# Designing a nanobody against a Symmachiella acetyltransferase

A strand arginine, paired with aspartates of the starting nanobody, stands out among the aromatic side chains at this site on the target, a GNAT family acetyltransferase from Symmachiella. All structures and binding effects here are computed, and none has been checked by experiment.

Target: MKLISPNTAYIESYRSALAEFEQSGISGFWYSFGAIDDPEEYVRSIAHYTHRSGASGGAVPASVYWLVDGGEFIGHTSLRHELNPALEQHGGHIGYAIRPSKHRQGYGRAILEFALPIAHSLGIPRALVTCAAGNTASRKIIEKCGGEFLDEVDWQGTTVLRFWVETSQ

Starting nanobody: EVQLVESGGGLVQPGGSLRLSCAASGFDYDDIVESWVRQAPGKGLEWVSYIFVFTDITNYADSVKGRFTISRDNSKNTLYLQMNSLRAEDTASYYCARKDIFNPDFGVWGQGTLVTVSS

Computed backbone of the complex, before any changes:
């Protein structure tokens, strides 16, 4: 398994994963990217995330990767090059999601472990990584990757646990 | 923090039109998808439409295609749903929602606005 830049060779597996996210019930409506009519344009739009500006309180520059294994899309991660106030509270430097059918197979730990050296190469010596307090699986993943608990914050009625994770291993 | 406030609901006759607004305040998420979701009385949630904030890619549920248009005014940080040719089955509470697709535990919902389509 490996992290790759988003790639049209995996687009059908990616569409299948979006359908899984949609059917999960917790966030299903939020992953309805459904009709990717132009895969090359979609992948190109994600590649432009590295050129975004945070100056207007909008999206910061970010690098997006796909975790792939055995010809399948497994999950995706966004490595934010800097933090805005929302990312400081809940999003962090590294956000990630694993397709529901691949949960509890070590992929959550793997995607974070692969992301950390990339964050280091971007000049982030320690990454902010967060999870909802009720998300025990995500908390354990962060802790297994060497996360040091920072604090709790309230975000929109959700308790968010924030961690620092060293990016040099 | 981000807060979402819907407005523009009300009572309308079949065939009529309404425009819903969802005003957002506070700092934006990274990698945002904004959605309209509705809940008819006694029913579950039904996804209506979404827009990717930064690429303007949109999609619609089949039940509303050709009648509803999602749009966004980035200068006002406001999401819209233009609803035309309204039918009785469009009666529902309409919610706007935002989600960071890379941090799926975290999302924001508005309080909802009621749309009633009735003779």
């Amino acid at each position: 398994m490996k992290l790759i830049s988003p790639n049209t060779a995996y687009i059908e597996s990616y569409r299948s994963a979006l359908a899984e996210f949609e059917q999960s019930g917790i966030s299903g409506f939020w992953y309805s990217f459904g009709a990717i009519d132009d895969p090359e344009e979609y992948v190109r739009s994600i590649a432009h995330y590295t050129h975004r500006s945070g100056a207007s309180g909008g999206a910061v520059p970010a690098s997006v990767y796909w975790l792939v294994d055995g010809g399948e899309f497994i999950g995706h991660t966004s490595l934010r090059h800097e933090l805005n106030p929302a990312l400081e509270q809940h999003g962090g430097h590294i956000g990630y999601a694993i397709r529901p059918s691949k949960h509890r197979q070590g992929y959550g730990r793997a995607i974070l472990e692969f992301a950390l050296p990339i964050a280091h190469s971007l000049g982030i010596p320690r990454a902010l990584v967060t999870c909802a307090a009720g998300n025990t699986a995500s908390r354990k993943i962060i802790e297994k990757c060497g996360g040091e608990f920072l604090d709790e914050v309230d975000w929109q009625g959700t308790t968010v646990l924030r961690f620092w994770v060293e990016t040099s291993q | 923090e981000v807060q979402l406030v819907e407005s523009g609901g009300g009572l309308v006759q079949p065939g009529g039109s309404l425009r819903l607004s969802c005003a957002a305040s506070g700092f934006d998420y990274d990698d945002i998808v904004e959605s309209w979701v509705r809940q008819a009385p006694g029913k579950g949630l039904e996804w209506v439409s979404y827009i990717f904030v930064f690429t303007d890619i949109t999609n619609y549920a089949d039940s509303v295609k050709g009648r509803f248009t999602i749009s966004r005014d980035n200068s006002k940080n406001t999401l819209y749903l233009q609803m035309n040719s309204l039918r009785a089955e469009d009666t529902a509470s309409y919610y706007c929602a935002r989600k960071d697709i890379f941090n799926p535990d975290f999302g924001v919902w508005g309080q909802g606005t009621l749309v009633t389509v009735s003779s």

Numbering is sequential along each chain, with no antibody scheme applied. Every replacement is in the binder, and each mutant is built on and compared with the running best, initially the starting nanobody.

## 1. F106L

What does F106L do in CDR3?

Result: Predicted affinity is about the same, so F106 stays. The phenylalanine lies against target H90, C131, A132, T158 and V160, while leucine keeps H90 and picks up W155. The smaller side chain seems to trade one nonpolar surface for another.

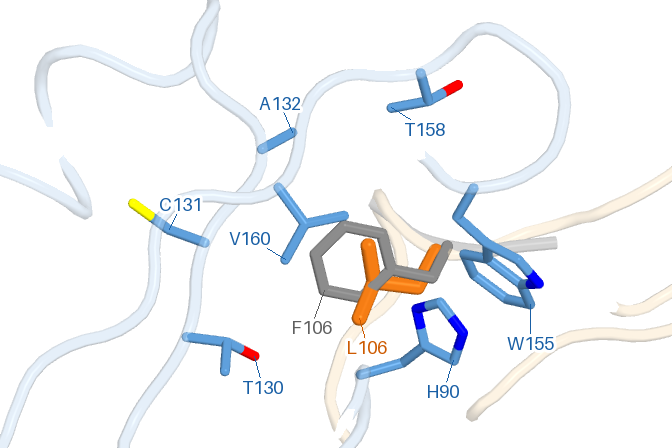
F106L near target H90, A132 and W155, with the old side chain gray, the new one orange and target residues blue. Each close-up shows one of several predicted models, with close polar atoms joined by dashes; only those that persist from model to model count as bonds in the text.

## 2. F102D+D105Y

How does F102D+D105Y fare in CDR3?

Result: Predicted affinity is much lower, and no reliable complex emerges. Binder F102 had rested on target V64, H76, T77, S78 and G95, and binder D105 had hydrogen-bonded to target N135. Burying a charge in the ring's place is probably costly, though either replacement could be responsible.

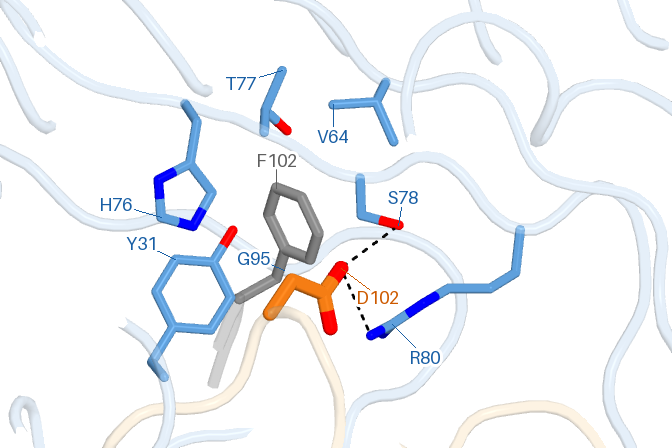
F102D beside target V64, H76, S78 and G95.

## 3. F54M

What follows from F54M in CDR2?

Result: Predicted affinity is higher, making this the running best. Phenylalanine touches target A59, whereas methionine reaches target I46, Y49 and V64. Its flexible, unbranched chain probably fits this hydrophobic patch better than a rigid ring.

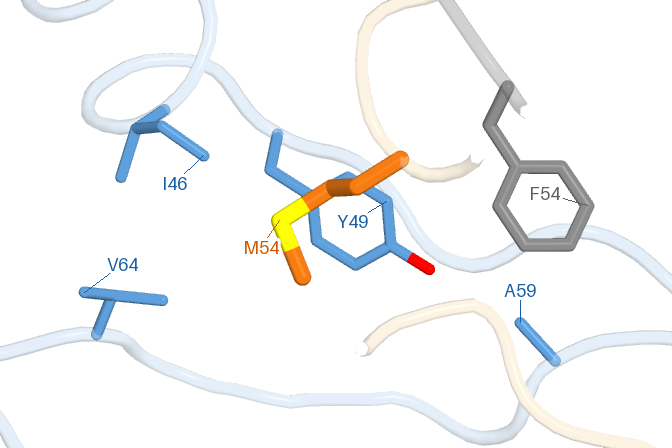
F54M with target I46, Y49, A59 and V64.

## 4. D31Y+Y50I

What happens with D31Y+Y50I, in CDR1 and CDR2?

Result: The mutant has much lower predicted affinity. Binder D31 gives up a salt bridge to target R80 and a hydrogen bond to target S78, and the tyrosine lies against target Y49 and A62 instead. Position 50 goes from marginal contact to nothing consistent. The lost charge pairing is a plausible cause, but is not isolated.

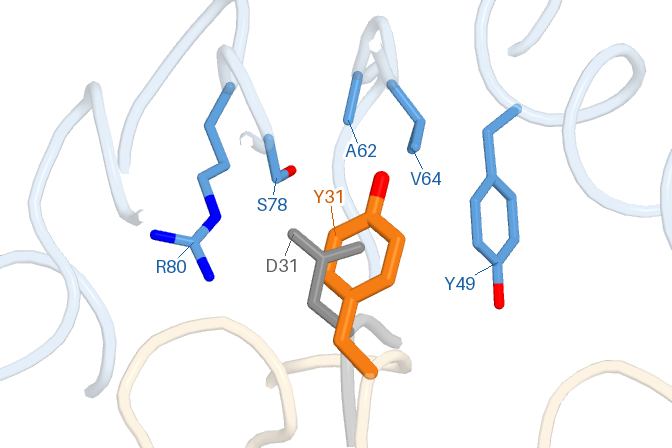
D31Y among target Y49, A62, S78 and R80.

## 5. E34Q+G107P

How does E34Q+G107P, in CDR1 and CDR3, compare?

Result: Predicted affinity is much lower. Neither residue at binder position 34 holds a lasting contact, and proline loses glycine's light touch on target W30 and W155. The binder shifts, and its Y29 loses contact with target A86 and a hydrogen bond to H90. Proline may distort the loop, although E34Q could also contribute.

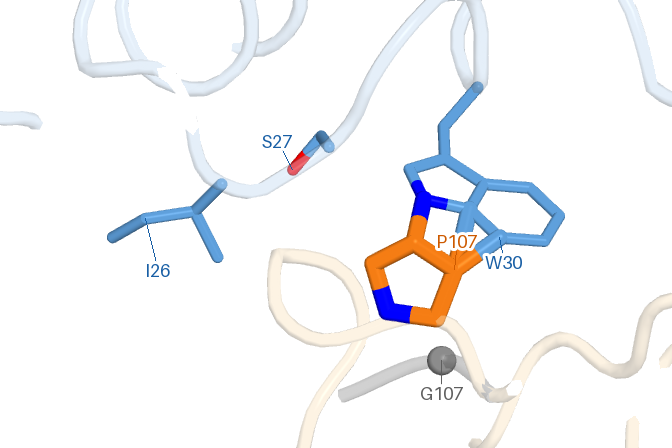
G107P near target I26, S27 and W30, with the old binder laid onto the new pose.

## 6. F102H+P104K

What is the effect of F102H+P104K in CDR3?

Result: Predicted affinity is much lower, with no dependable binding arrangement. Histidine puts a smaller, polar ring where binder F102 met the target's strands, and lysine replaces a proline that rested on target A97. Poorer packing or a looser loop could each explain the loss.

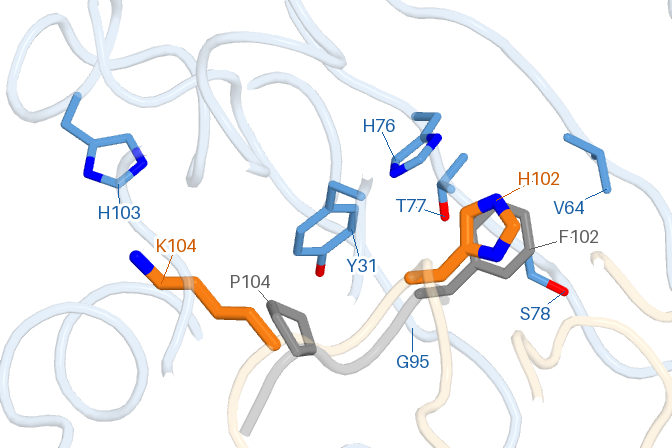
F102H+P104K with target V64, H76, S78 and G95.

## 7. Y50I+M54F

Where does Y50I+M54F leave CDR2?

Result: Predicted affinity is lower. Binder I50 now contacts target F33, but the restored F54 leaves target I46, Y49 and V64 for S56 and A59. This agrees with mutant 3 in favoring methionine, while isoleucine's share remains unknown.

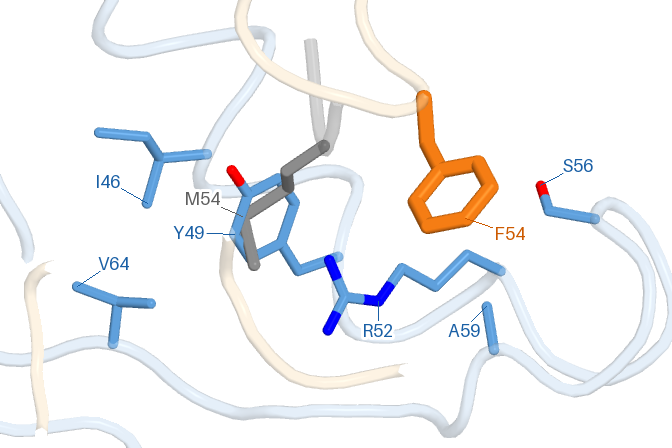
M54F amid target I46, Y49, S56, A59 and V64.

## 8. Y29W+D105S

What comes of Y29W+D105S, in CDR1 and CDR3?

Result: Much lower affinity is predicted, and the binder cannot be placed with confidence. Binder Y29 had nestled against target A86, L87 and H90, while binder D105 hydrogen-bonded to target N135 and the A132 backbone. Tryptophan may be too bulky, or serine too short.

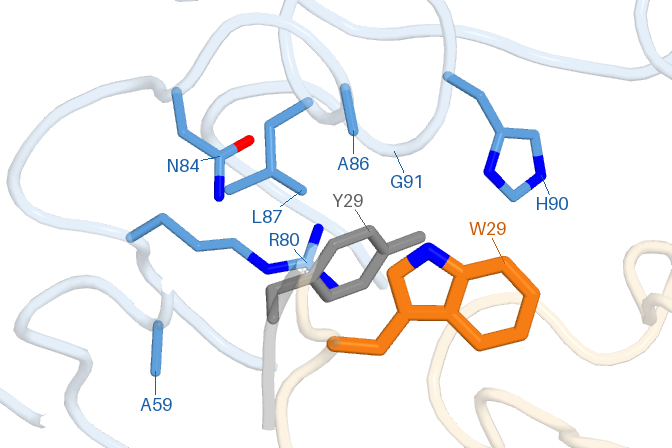
Y29W near target A86, L87 and H90.

## 9. Y29F+N103T

How does the binder respond to Y29F+N103T, in CDR1 and CDR3?

Result: Predicted affinity is much lower, and the pose is uncertain. Phenylalanine lacks the hydroxyl available to binder Y29 for its hydrogen bond to target H90. Threonine is shorter than binder N103, which bonded to the target G91 backbone. Either change could matter, however conservative it looks.

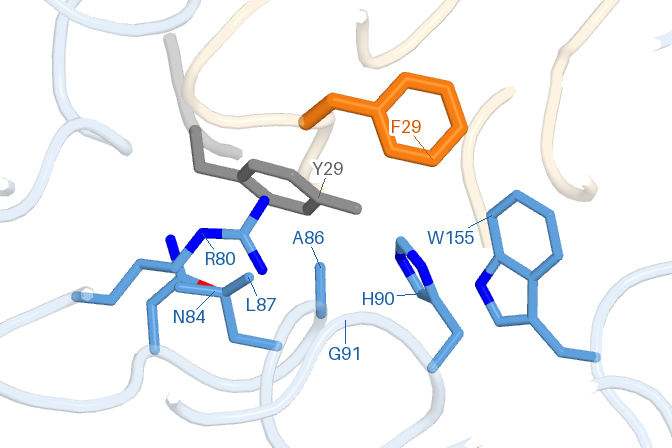
Y29F beside target A86, L87, H90 and G91.

## 10. T55V+F106L

What does T55V+F106L do in CDR2 and CDR3?

Result: Predicted affinity is higher, and both replacements enter the running best. Binder T55 touched target S45, and valine, with a methyl in place of the hydroxyl, adds Y42 and I46. Binder L106 keeps target H90 and W155 while releasing T130, C131, A132 and V160. F106L alone was neutral earlier, which hints at valine as the source of the gain, though the background differed.

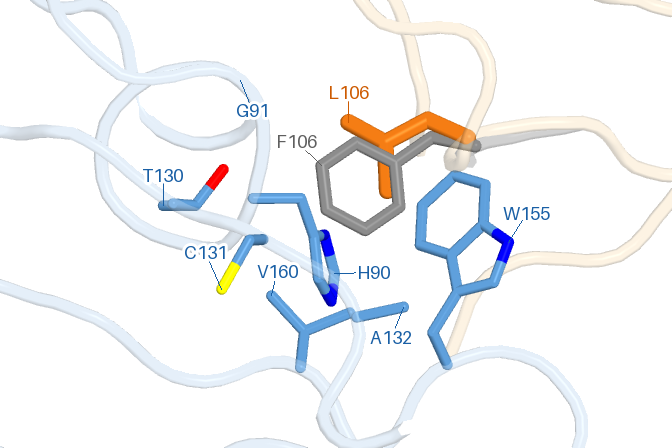
F106L with target H90, A132, W155 and V160.

## 11. Y50S+G107F

How does Y50S+G107F fare in CDR2 and CDR3?

Result: This mutant has higher predicted affinity and becomes the running best. Binder F107 keeps glycine's backbone hydrogen bond to target W155 and adds a ring against target S27 and W30. Position 50 only grazes the target before and after, while binder W47 gains target Y31 and A35. The new ring may fill empty space and serine may make room, but their effects are not separated.

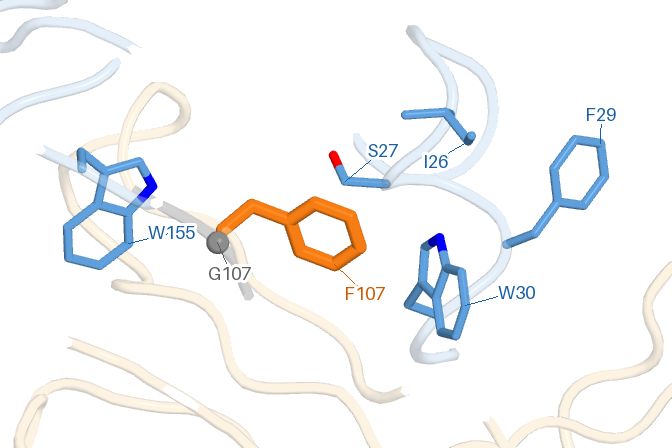
G107F near target S27, W30 and W155.

## 12. N59S

What follows from N59S in CDR2?

Result: Predicted affinity is essentially unchanged, so N59 stays. Serine loses the hydrogen bond to the target S32 backbone, keeps target A35 and adds I36. That bond appears dispensable, or is offset by the new contact.

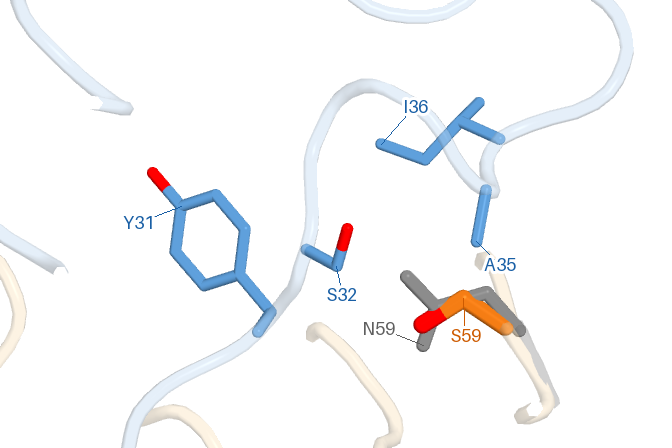
N59S beside target S32, A35 and I36.

## 13. Y29R+N103Y

What happens with Y29R+N103Y, in CDR1 and CDR3?

Result: Predicted affinity is much lower. Binder R29 leaves target A86 and L87 for a hydrogen bond to H51, bringing positive charge near target R80. Binder Y103 gains hydrogen bonds to the target G91 and I94 backbones, where asparagine made little contact, but binder D31 loses its bond to target S78. Repulsion and disturbed CDR1 contacts may outweigh the additions.

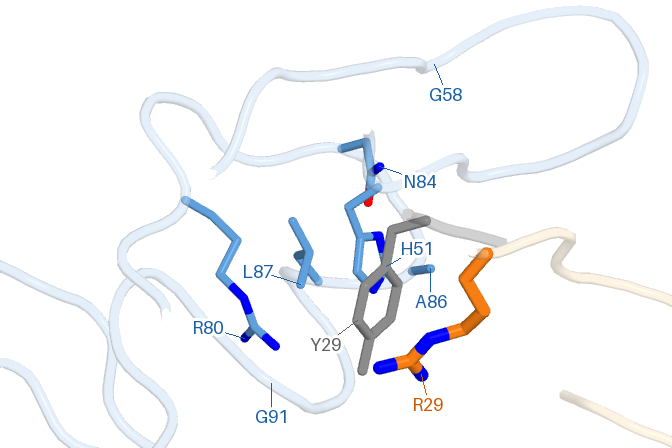
Y29R with target H51, R80, A86 and L87.

## 14. F102W+D105G

How does F102W+D105G compare in CDR3?

Result: Predicted affinity is much lower, and modeling yields no trustworthy complex. Tryptophan may overfill the space binder F102 occupies between target V64 and G95. Glycine removes the side chain that bonded to target A132 and N135, so the cause is again ambiguous.

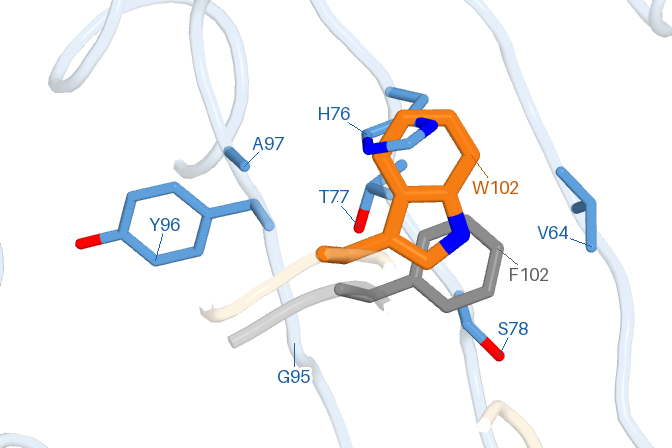
F102W near target V64, H76 and G95, with the mutant laid onto the earlier design's pose.

## 15. D28Y+V55W

What is the effect of D28Y+V55W, in CDR1 and CDR2?

Result: Lower affinity is predicted. Binder Y28 retains the backbone bond to target N84 and adds G57, while binder W55 keeps valine's contacts and adds target Y49. However, binder M54 loses target V64, and binder D30 loses its hydrogen bond to Y49. The larger side chains may displace their neighbors.

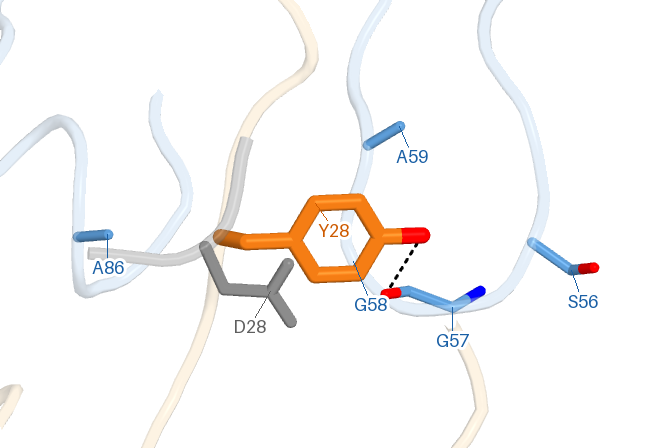
D28Y near target S56, G57 and G58.

## What this target wants from a binder

The overall best is mutant 11, carrying Y50S+F54M+T55V+F106L+G107F. Its modeled interface is confident, and its predicted affinity is much higher than the starting nanobody's.

Final nanobody: EVQLVESGGGLVQPGGSLRLSCAASGFDYDDIVESWVRQAPGKGLEWVSSIFVMVDITNYADSVKGRFTISRDNSKNTLYLQMNSLRAEDTASYYCARKDIFNPDLFVWGQGTLVTVSS

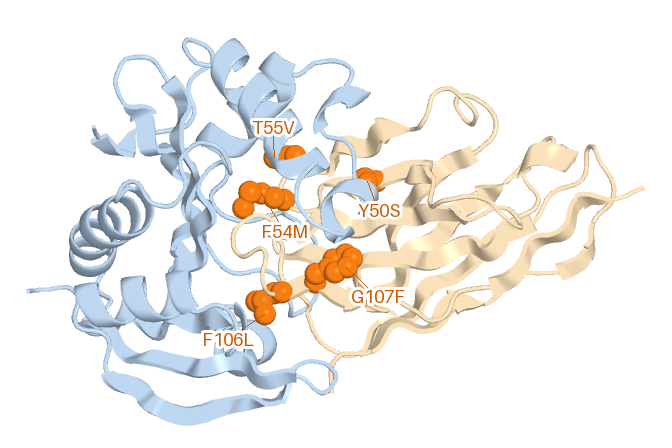
The final complex, with the target pale blue, the binder pale orange and side chains that differ from the start as orange spheres.

The predictions favor keeping binder F102 against the target's strands, Y29 on target A86 and L87, D105 bonded to target A132 and N135, and D31 and D100 paired with target R80. This support is indirect, since D100 is never replaced and the others change only alongside a second replacement.

They also favor moderately sized hydrophobic side chains facing the target surface around Y42, I46 and Y49: methionine at binder position 54, the clearest single gain, and valine at 55. An aromatic ring at binder position 107 against target W30 is favored together with serine at 50. Binder position 106 accepts leucine or phenylalanine, and 59 accepts asparagine or serine.

The predictions argue against positive charge near target R80, polar or larger substitutes for binder F102, proline at 107, and added bulk that gains contacts at its neighbors' expense.